Side chain changes in a nanobody against an alphaproteobacterial glutaredoxin

A tryptophan, set between an aspartate and a proline in a surface loop, is the most distinctive residue of this site on the target, a glutaredoxin from Alphaproteobacteria. The site also takes in a short strand and nearby helices. Nothing here was measured, and every structure and outcome is a computed prediction.

Target sequence: MTDIKTAIKDLITTNDVVVYMRGTPNAPRCGFSATVVEIMKRVGAPYTAVNADENHDHWEALAEINDWPTMPQIFVKGEFIGGCDILREMYQSGELEQLLHDKGVTHTHGGHDHGHGGGCCGGH

Starting nanobody sequence: QLQLVESGGGLVQAGGSMRLSCAASRPTPSYVLGWHRQAPGKQRELVAKIRYIFEDYADSVKGRFTISRDNTKNTVYLQMNSLKVEDTAVYYCAAESLRTRLLYWGQGTQVTVSS

A model of the two together, with the target as the first chain:
């Protein structure tokens, strides 16, 4: 078998976005993984999903490599981004869309509401 | 345990340039990397930090200092241009875990800017 670190490196560098998750995009097995699927849908970015429940060797290796024992784990252009909480924060701040744009990753903007501003939200 | 080792400090004339390096003992994909400094009699202050493509700088160094990283060498750099006497300090490399928020420090490297 190819060294597991080499296999992971190949996967994350040959696919623009890789999402390691519990379960699958159509049937996530935890709320954190489901949240990541929803965020990726809203930004309209295609991604390669890996079911970590069926790839325990990847899970164990990633826990060590990234010092990150949990799922989901998200990679963009071969770089580890974080888990659910980090991705959610980046989405809410606009940093996720900025990262995808800067890295040349295909994405579409979701239907964002433009009603948010400093000190006022909508009909204030 | 993550270890950080700074190098590149020394004496430089005002208006000059210097590059600091910080080597990590292992890859740091889940860390925010940065530089802090402490002048004599002052508190340690953030100079710059980097996460992915996102860089953040103290106001006092914006436009003069640039943080960068080379993941293949597990190294973060601070390029310091247009140095001023006020930049004289011990410079510390820092890594903050995104998971635990624990902060790891190097031992520091002295930068002395002479007029």
């Amino acid at each position: 078998m190819t060294d597991i670190k080499t296999a992971i490196k190949d996967l994350i560098t040959t696919n623009d976005v890789v999402v390691y998750m519990r379960g699958t995009p159509n049937a996530p097995r935890c709320g954190f993984s489901a949240t990541v699927v929803e965020i990726m849908k809203r930004v309209g970015a295609p991604y390669t999903a890996v079911n970590a429940d069926e790839n325990h060797d990847h899970w164990e290796a990633l826990a060590e490599i990234n010092d990150w024992p949990t799922m989901p784990q998200i990679f963009v252009k071969g770089e580890f981004i974080g888990g659910c909480d980090i991705l959610r924060e980046m989405y809410q701040s606009g940093e996720l869309e900025q990262l995808l744009h800067d890295k040349g990753v295909t994405h579409t903007h979701g239907g964002h509401d433009h009603g948010h501003g400093g000190g006022c939200c909508g009909g204030h | 345990q993550l270890q950080l080792v700074e190098s590149g400090g020394g004496l430089v004339q005002a208006g000059g340039s210097m590059r600091l390096s910080c080597a990590a003992s292992r890859p740091t994909p889940s860390y925010v990397l940065g530089w802090h400094r402490q002048a004599p009699g002052k508190q340690r202050e953030l100079v710059a930090k980097i996460r992915y493509i996102f860089e953040d700088y103290a106001d006092s160094v914006k436009g003069r200092f640039t943080i960068s990283r080379d993941n293949t060498k597990n190294t973060v750099y601070l390029q310091m241009n247009s140095l001023k006497v006020e930049d004289t300090a011990v410079y510390y490399c820092a890594a903050e875990s995104l998971r635990t928020r624990l902060l790891y420090w190097g031992q520091g490297t002295q930068v002395t800017v002479s007029s």

Numbering is sequential along each chain, with no antibody scheme applied. In the starting model, binder P29, S30 and Y31 in CDR1 met target N66, D67, W68 and F80. In CDR2, binder Y52 lay against the target strand at F80 and I81, while binder I53 and F54 reached the helices. In CDR3, binder L98 and R99 both touched target W68.

Each step made one change to the parent sequence, meaning the best design up to that point, and was judged against it. A change was carried forward only where stated.

Step 1 was Y31->R in CDR1, and the variant was predicted to perform worse against the target than the parent sequence. The tyrosine had made a hydrogen bond to target D67. Arginine might seem a natural partner for an aspartate, but the variant could not be placed reliably on the target. The geometry of the tyrosine may have mattered more than an opposite charge.

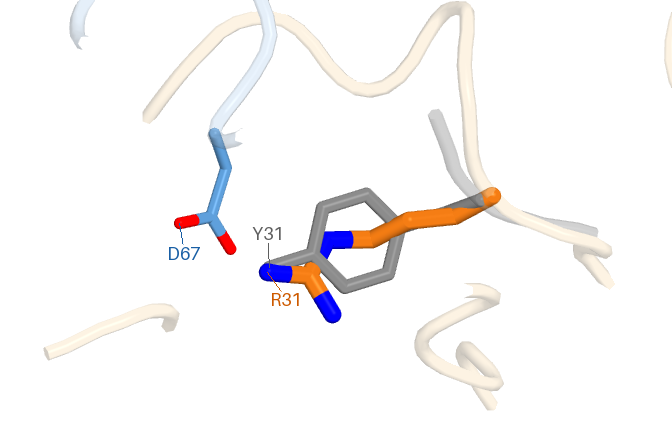
Binder Y31->R near target D67, with the old side chain in gray, the new one in orange and the target in blue. Only one of the repeated predictions is pictured each time, with dashes for its possible hydrogen bonds; some don't hold up in repeat predictions, and the text doesn't count them.

Step 2, R99->Y in CDR3, gave a predicted gain in affinity. The arginine had formed a salt bridge with target D67 and a hydrogen bond to its backbone, while resting against W68 and P69. Tyrosine gave up both polar links, kept target W68 and P69, and added T70. Aromatic rings sit well against tryptophan and proline, which probably outweighed the lost charge pair. Y99 entered the parent sequence.

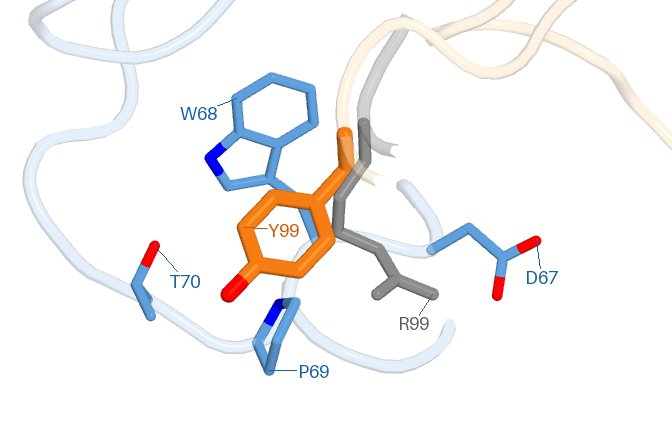
Binder R99->Y with target D67, W68, P69 and T70.

In step 3, modelled binding deteriorated sharply after S30->N in CDR1. The serine had hydrogen bonded to the backbone of target N66 while tucked against W68 and F80. Asparagine can also form hydrogen bonds, but it needs more room. Crowding was a plausible cause, although there was no dependable model of the complex to confirm it.

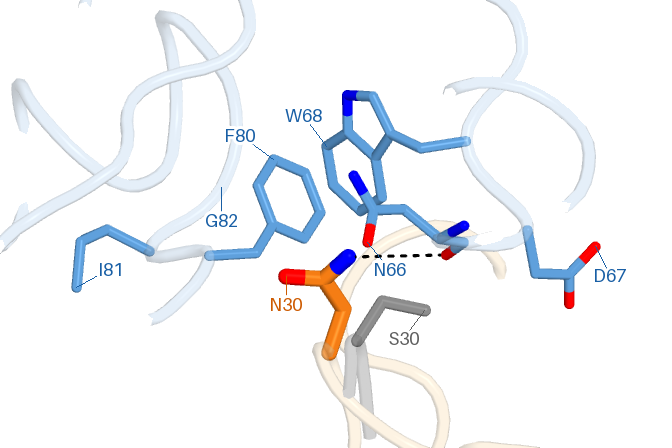
Binder S30->N with target N66, D67, W68 and F80.

Step 4, Y52->F in CDR2, appeared beneficial to predicted binding. In the model of the current parent, the tyrosine hydrogen bonded to the backbone of target V76 and touched E79, I81, L99 and K103. Phenylalanine kept only target E79 and I81. Nearby, binder I53 gained target Q98, and binder F54 lost target M90. These contacts did not explain the gain, though the hydroxyl may have been costly to bury beside a nonpolar surface. F52 was carried forward.

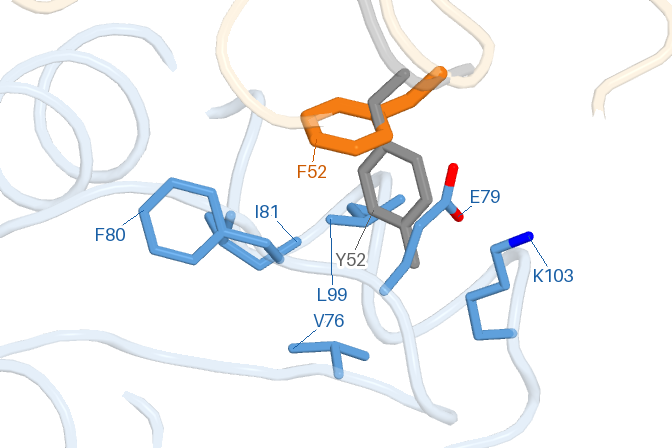
Binder Y52->F with target V76, E79, I81, L99 and K103.

Step 5 was S30->R, and this variant was predicted to perform far worse than the parent sequence. No trustworthy binding arrangement emerged. A long, charged side chain probably could not fit where serine had nestled against target W68 and F80 and reached the N66 backbone.

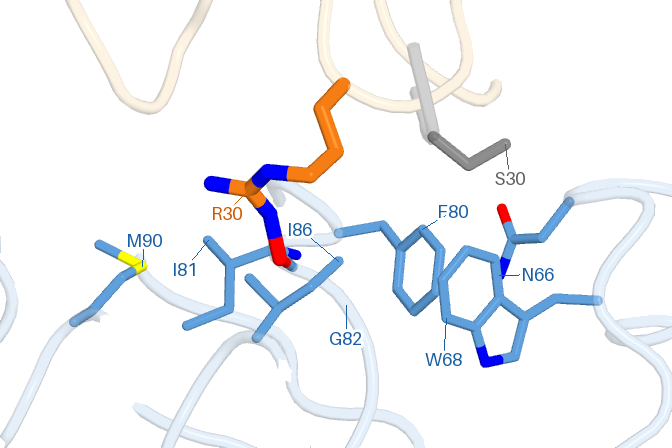
Binder S30->R with target N66, W68, F80 and I86.

Step 6, Y99->L, brought a large loss in predicted affinity. The tyrosine had covered target W68, P69 and T70, whereas the leucine variant had no well-defined position on the target. Being hydrophobic was apparently not enough here, perhaps because leucine lacks the reach and the flat face that tyrosine and arginine both offer to a tryptophan.

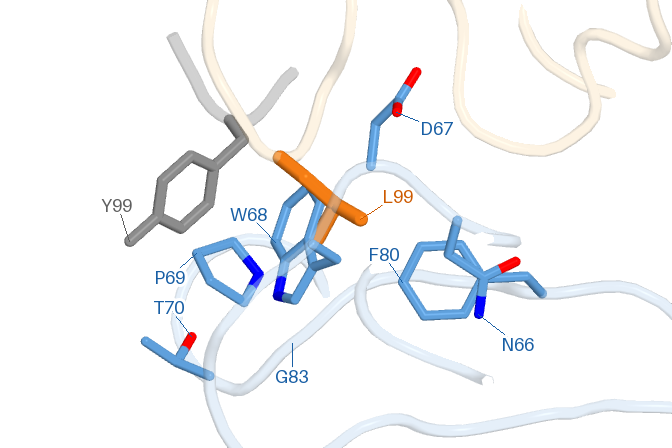
Binder Y99->L beside target W68, P69 and T70.

In step 7, computed binding fell steeply after I53->K in CDR2. The isoleucine had leaned on target Q98 and D102 along a helix. Lysine could in principle pair with that aspartate, but the modelled complex was too uncertain to read contacts from. The result suggested that this spot wanted a compact nonpolar group against the helix more than a flexible, charged one.

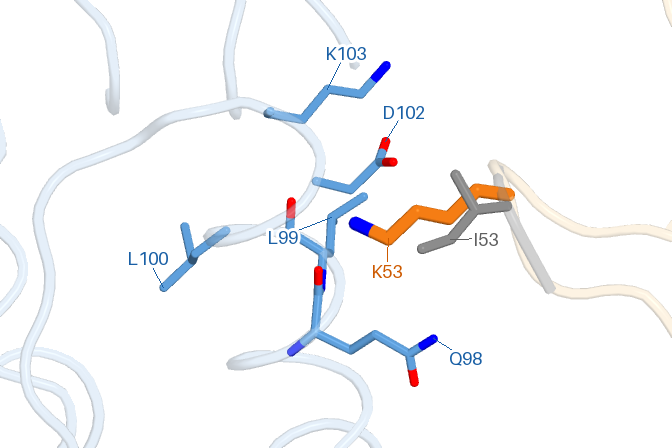
Binder I53->K with target Q98, L99, D102 and K103.

Step 8, F52->L, looked strongly beneficial to predicted binding. Leucine held the same contacts with target E79 and I81 as phenylalanine and added M90, so it touched both strand and helix. Binder F54 also regained target M90. A smaller, branched side chain may have let CDR2 settle more closely over the nonpolar patch formed by target I81 and M90. L52 joined Y99 in the parent sequence.

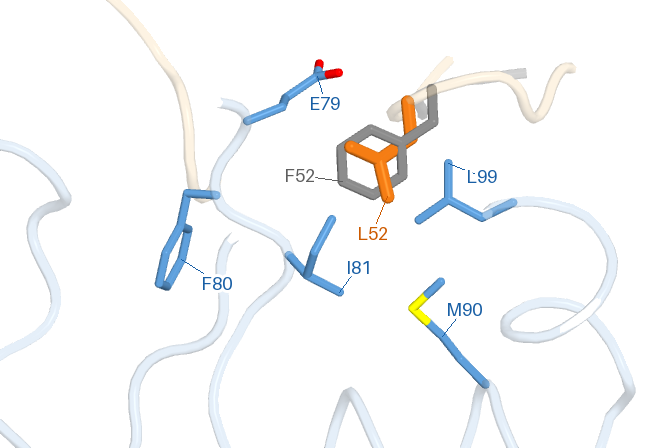
Binder F52->L with target E79, I81 and M90.

Step 9 was L52->V, which was expected to perform worse against the target than the parent sequence. Valine still touched target E79 and I81 but no longer reached M90. It is one carbon shorter than leucine and branches closer to the backbone, so the likely lesson was that this position needed enough length as well as an aliphatic side chain.

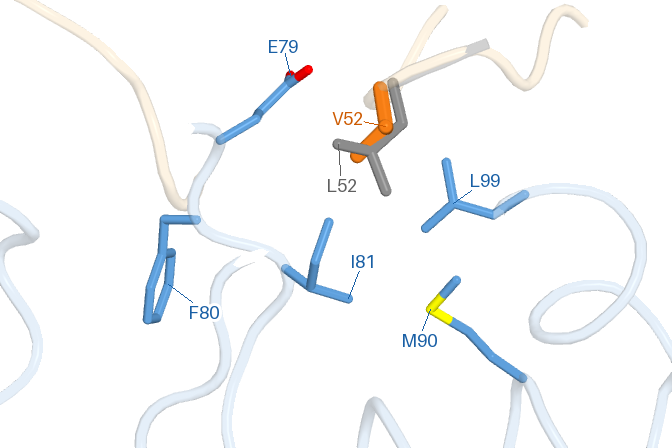
Binder L52->V with target E79, I81 and M90.

Step 10, R51->Y in CDR2, led to a predicted loss of affinity. Both residues made a hydrogen bond to the backbone of target I81, so the contacts left the difference unexplained. The flexibility or charge of arginine may have suited this acidic target better than a rigid ring did.

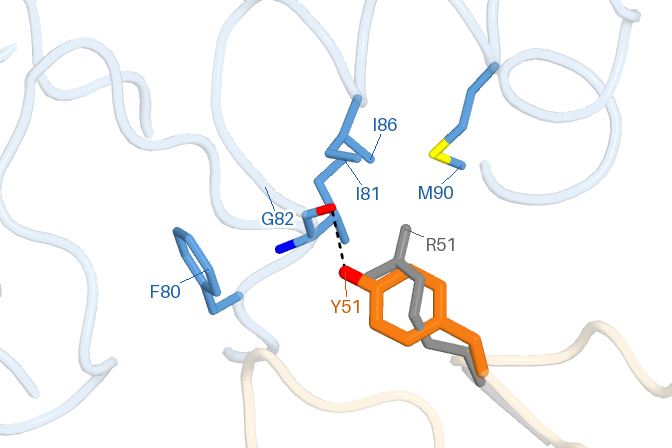
Binder R51->Y near target F80, I81 and G82.

In step 11, predicted binding deteriorated badly after S30->F. A phenyl ring might look attractive next to target W68 and F80, but the variant yielded no credible bound structure. Phenylalanine has no hydroxyl to offer the backbone of target N66, and its bulk probably exceeded the space that serine had occupied.

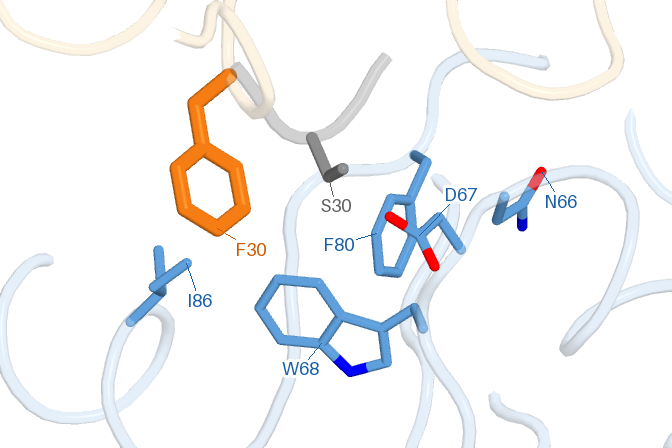
Binder S30->F with target N66, W68 and F80.

Step 12 repeated S30->N, now on the parent carrying L52, and the change appeared detrimental to modelled binding, though less severely than before. This time the contacts could be read. Asparagine kept the hydrogen bond to the backbone of target N66, stayed against W68 and F80, and added a bond to the D67 backbone. The loss was therefore not evident from the contacts. Fitting and desolvating the larger amide may have cost more than the extra bond returned.

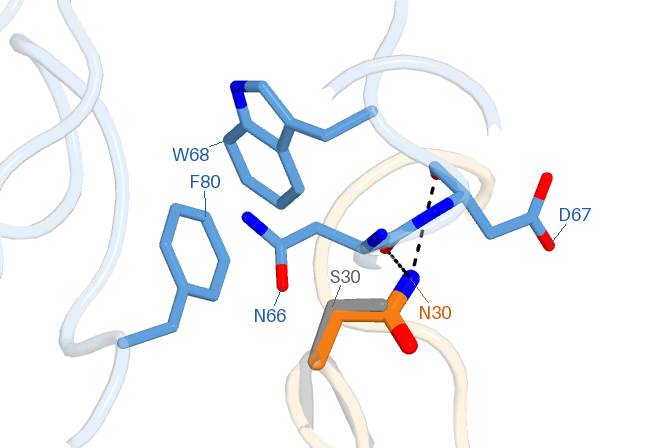
Binder S30->N beside target N66, D67, W68 and F80.

Step 13 was Y99->I, and the variant was computed to perform worse than the parent sequence. Isoleucine retained target W68 but lost P69 and T70, and binder S30 also lost its contact with target F80. As with leucine, a short aliphatic group seemed unable to span the target loop as the tyrosine ring had.

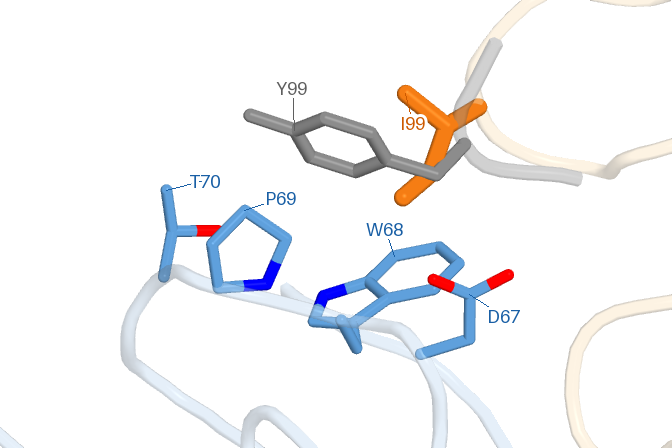
Binder Y99->I with target W68, P69 and T70.

Step 14, R51->V, produced a large drop in predicted affinity. The arginine had hydrogen bonded to the backbone of target I81, and with valine the placement of the nanobody became uncertain. Tyrosine had at least preserved that bond, so a short, nonpolar residue may have removed a link to the target strand or altered the shape of CDR2.

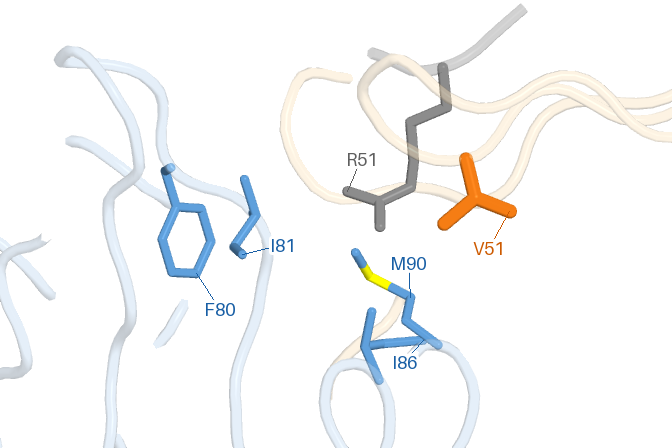
Binder R51->V near target F80, I81, I86 and M90.

In step 15, modelled binding weakened after I53->N. In this parent the isoleucine lay against target Q98, L99 and D102, whereas asparagine only grazed L99 and D102. Binder F54 lost target M90 as well. The two side chains are similar in size, so the polar amide was probably a poor substitute for hydrocarbon next to target L99.

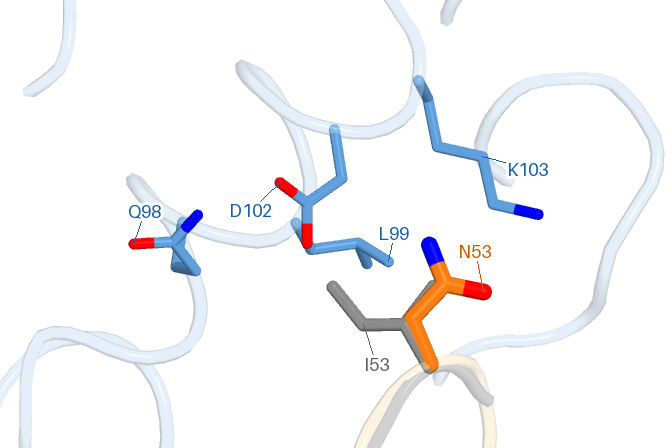
Binder I53->N with target Q98, L99 and D102.

Step 16, F54->N in CDR2, appeared harmful to predicted binding. The phenyl ring had rested on target M90, E95 and Q98. Asparagine replaced that with a hydrogen bond to target E95, and binder R51 gained one to the backbone of target F80. The new bonds apparently did not repay the lost packing. Glutamate and glutamine have hydrocarbon stems, so a polar-looking helix can still suit a ring.

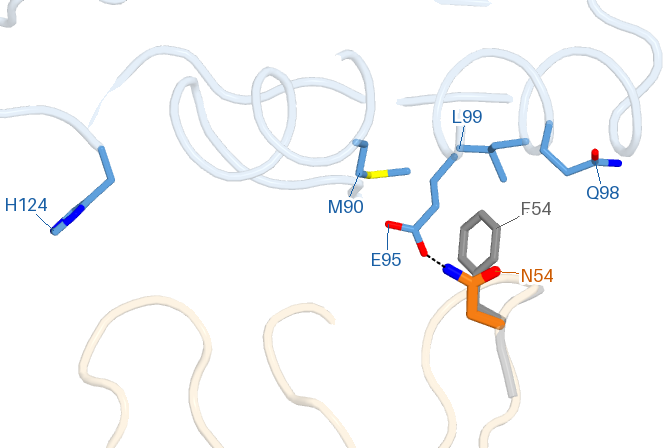
Binder F54->N with target M90, E95 and Q98.

Step 17 was I53->L, and the variant was predicted to do worse against the target than the parent sequence. Leucine kept target L99 and D102 but traded Q98 for K103, and binder F54 again lost target M90. Merely moving the branch point seemed to shift the contact along the helix and disturb the neighboring ring.

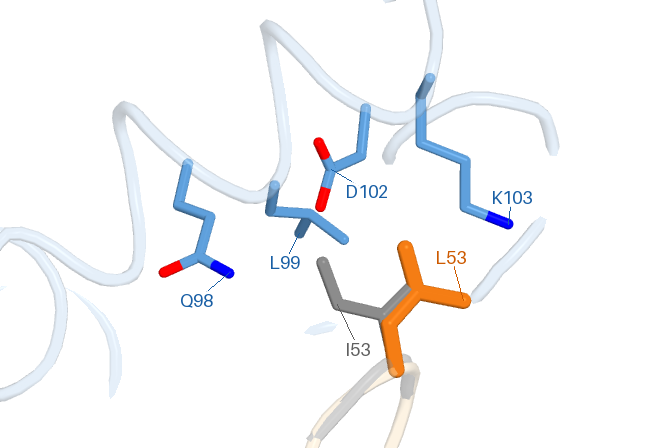
Binder I53->L with target Q98, L99, D102 and K103.

The best design overall was the one from step 8, which differed from the start by Y52->L and R99->Y. It was predicted to bind far better than the starting nanobody, and its interface was modelled with confidence.

Final sequence: QLQLVESGGGLVQAGGSMRLSCAASRPTPSYVLGWHRQAPGKQRELVAKIRLIFEDYADSVKGRFTISRDNTKNTVYLQMNSLKVEDTAVYYCAAESLYTRLLYWGQGTQVTVSS

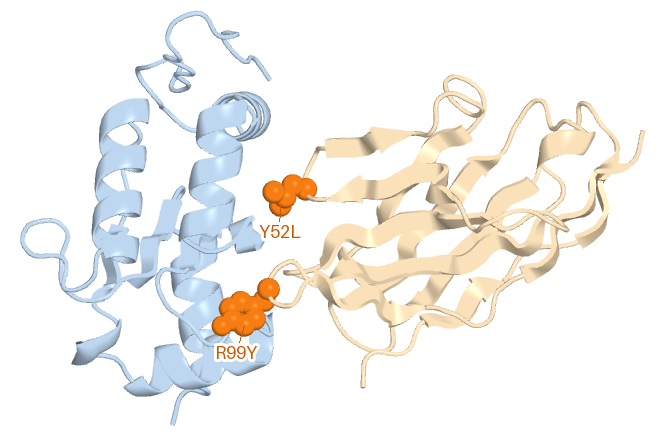
The whole final complex, with the target in pale blue, the binder in pale orange and the changed side chains, L52 and Y99, as orange spheres.

At the target's tryptophan loop, the predictions favored a tyrosine at binder position 99, lying across target W68, P69 and T70. It did better than arginine with its salt bridge, and better than leucine or isoleucine. They also favored a small serine at binder position 30, where every larger residue tried did worse, and tyrosine over arginine at position 31, facing target D67. In the final model, binder R26 paired with target D67, binder P29 touched target N66 and F80, and binder L98 touched target W68 and I86, but these positions were never varied.

Along the strand and helices, the predictions favored binder R51 at the backbone of target I81, followed by a nonpolar run of specific shapes: binder L52 spanning target I81 and M90, binder I53 against target Q98, L99 and D102, and binder F54 over target M90, E95 and Q98. On the binder, they argued against bulk at 30, tyrosine or valine at 51, a ring or a too-short side chain at 52, polar residues or even leucine at 53, and a small amide at 54. In these models, a close fit of shape generally counted for more than an added hydrogen bond or a positive charge placed near a target aspartate.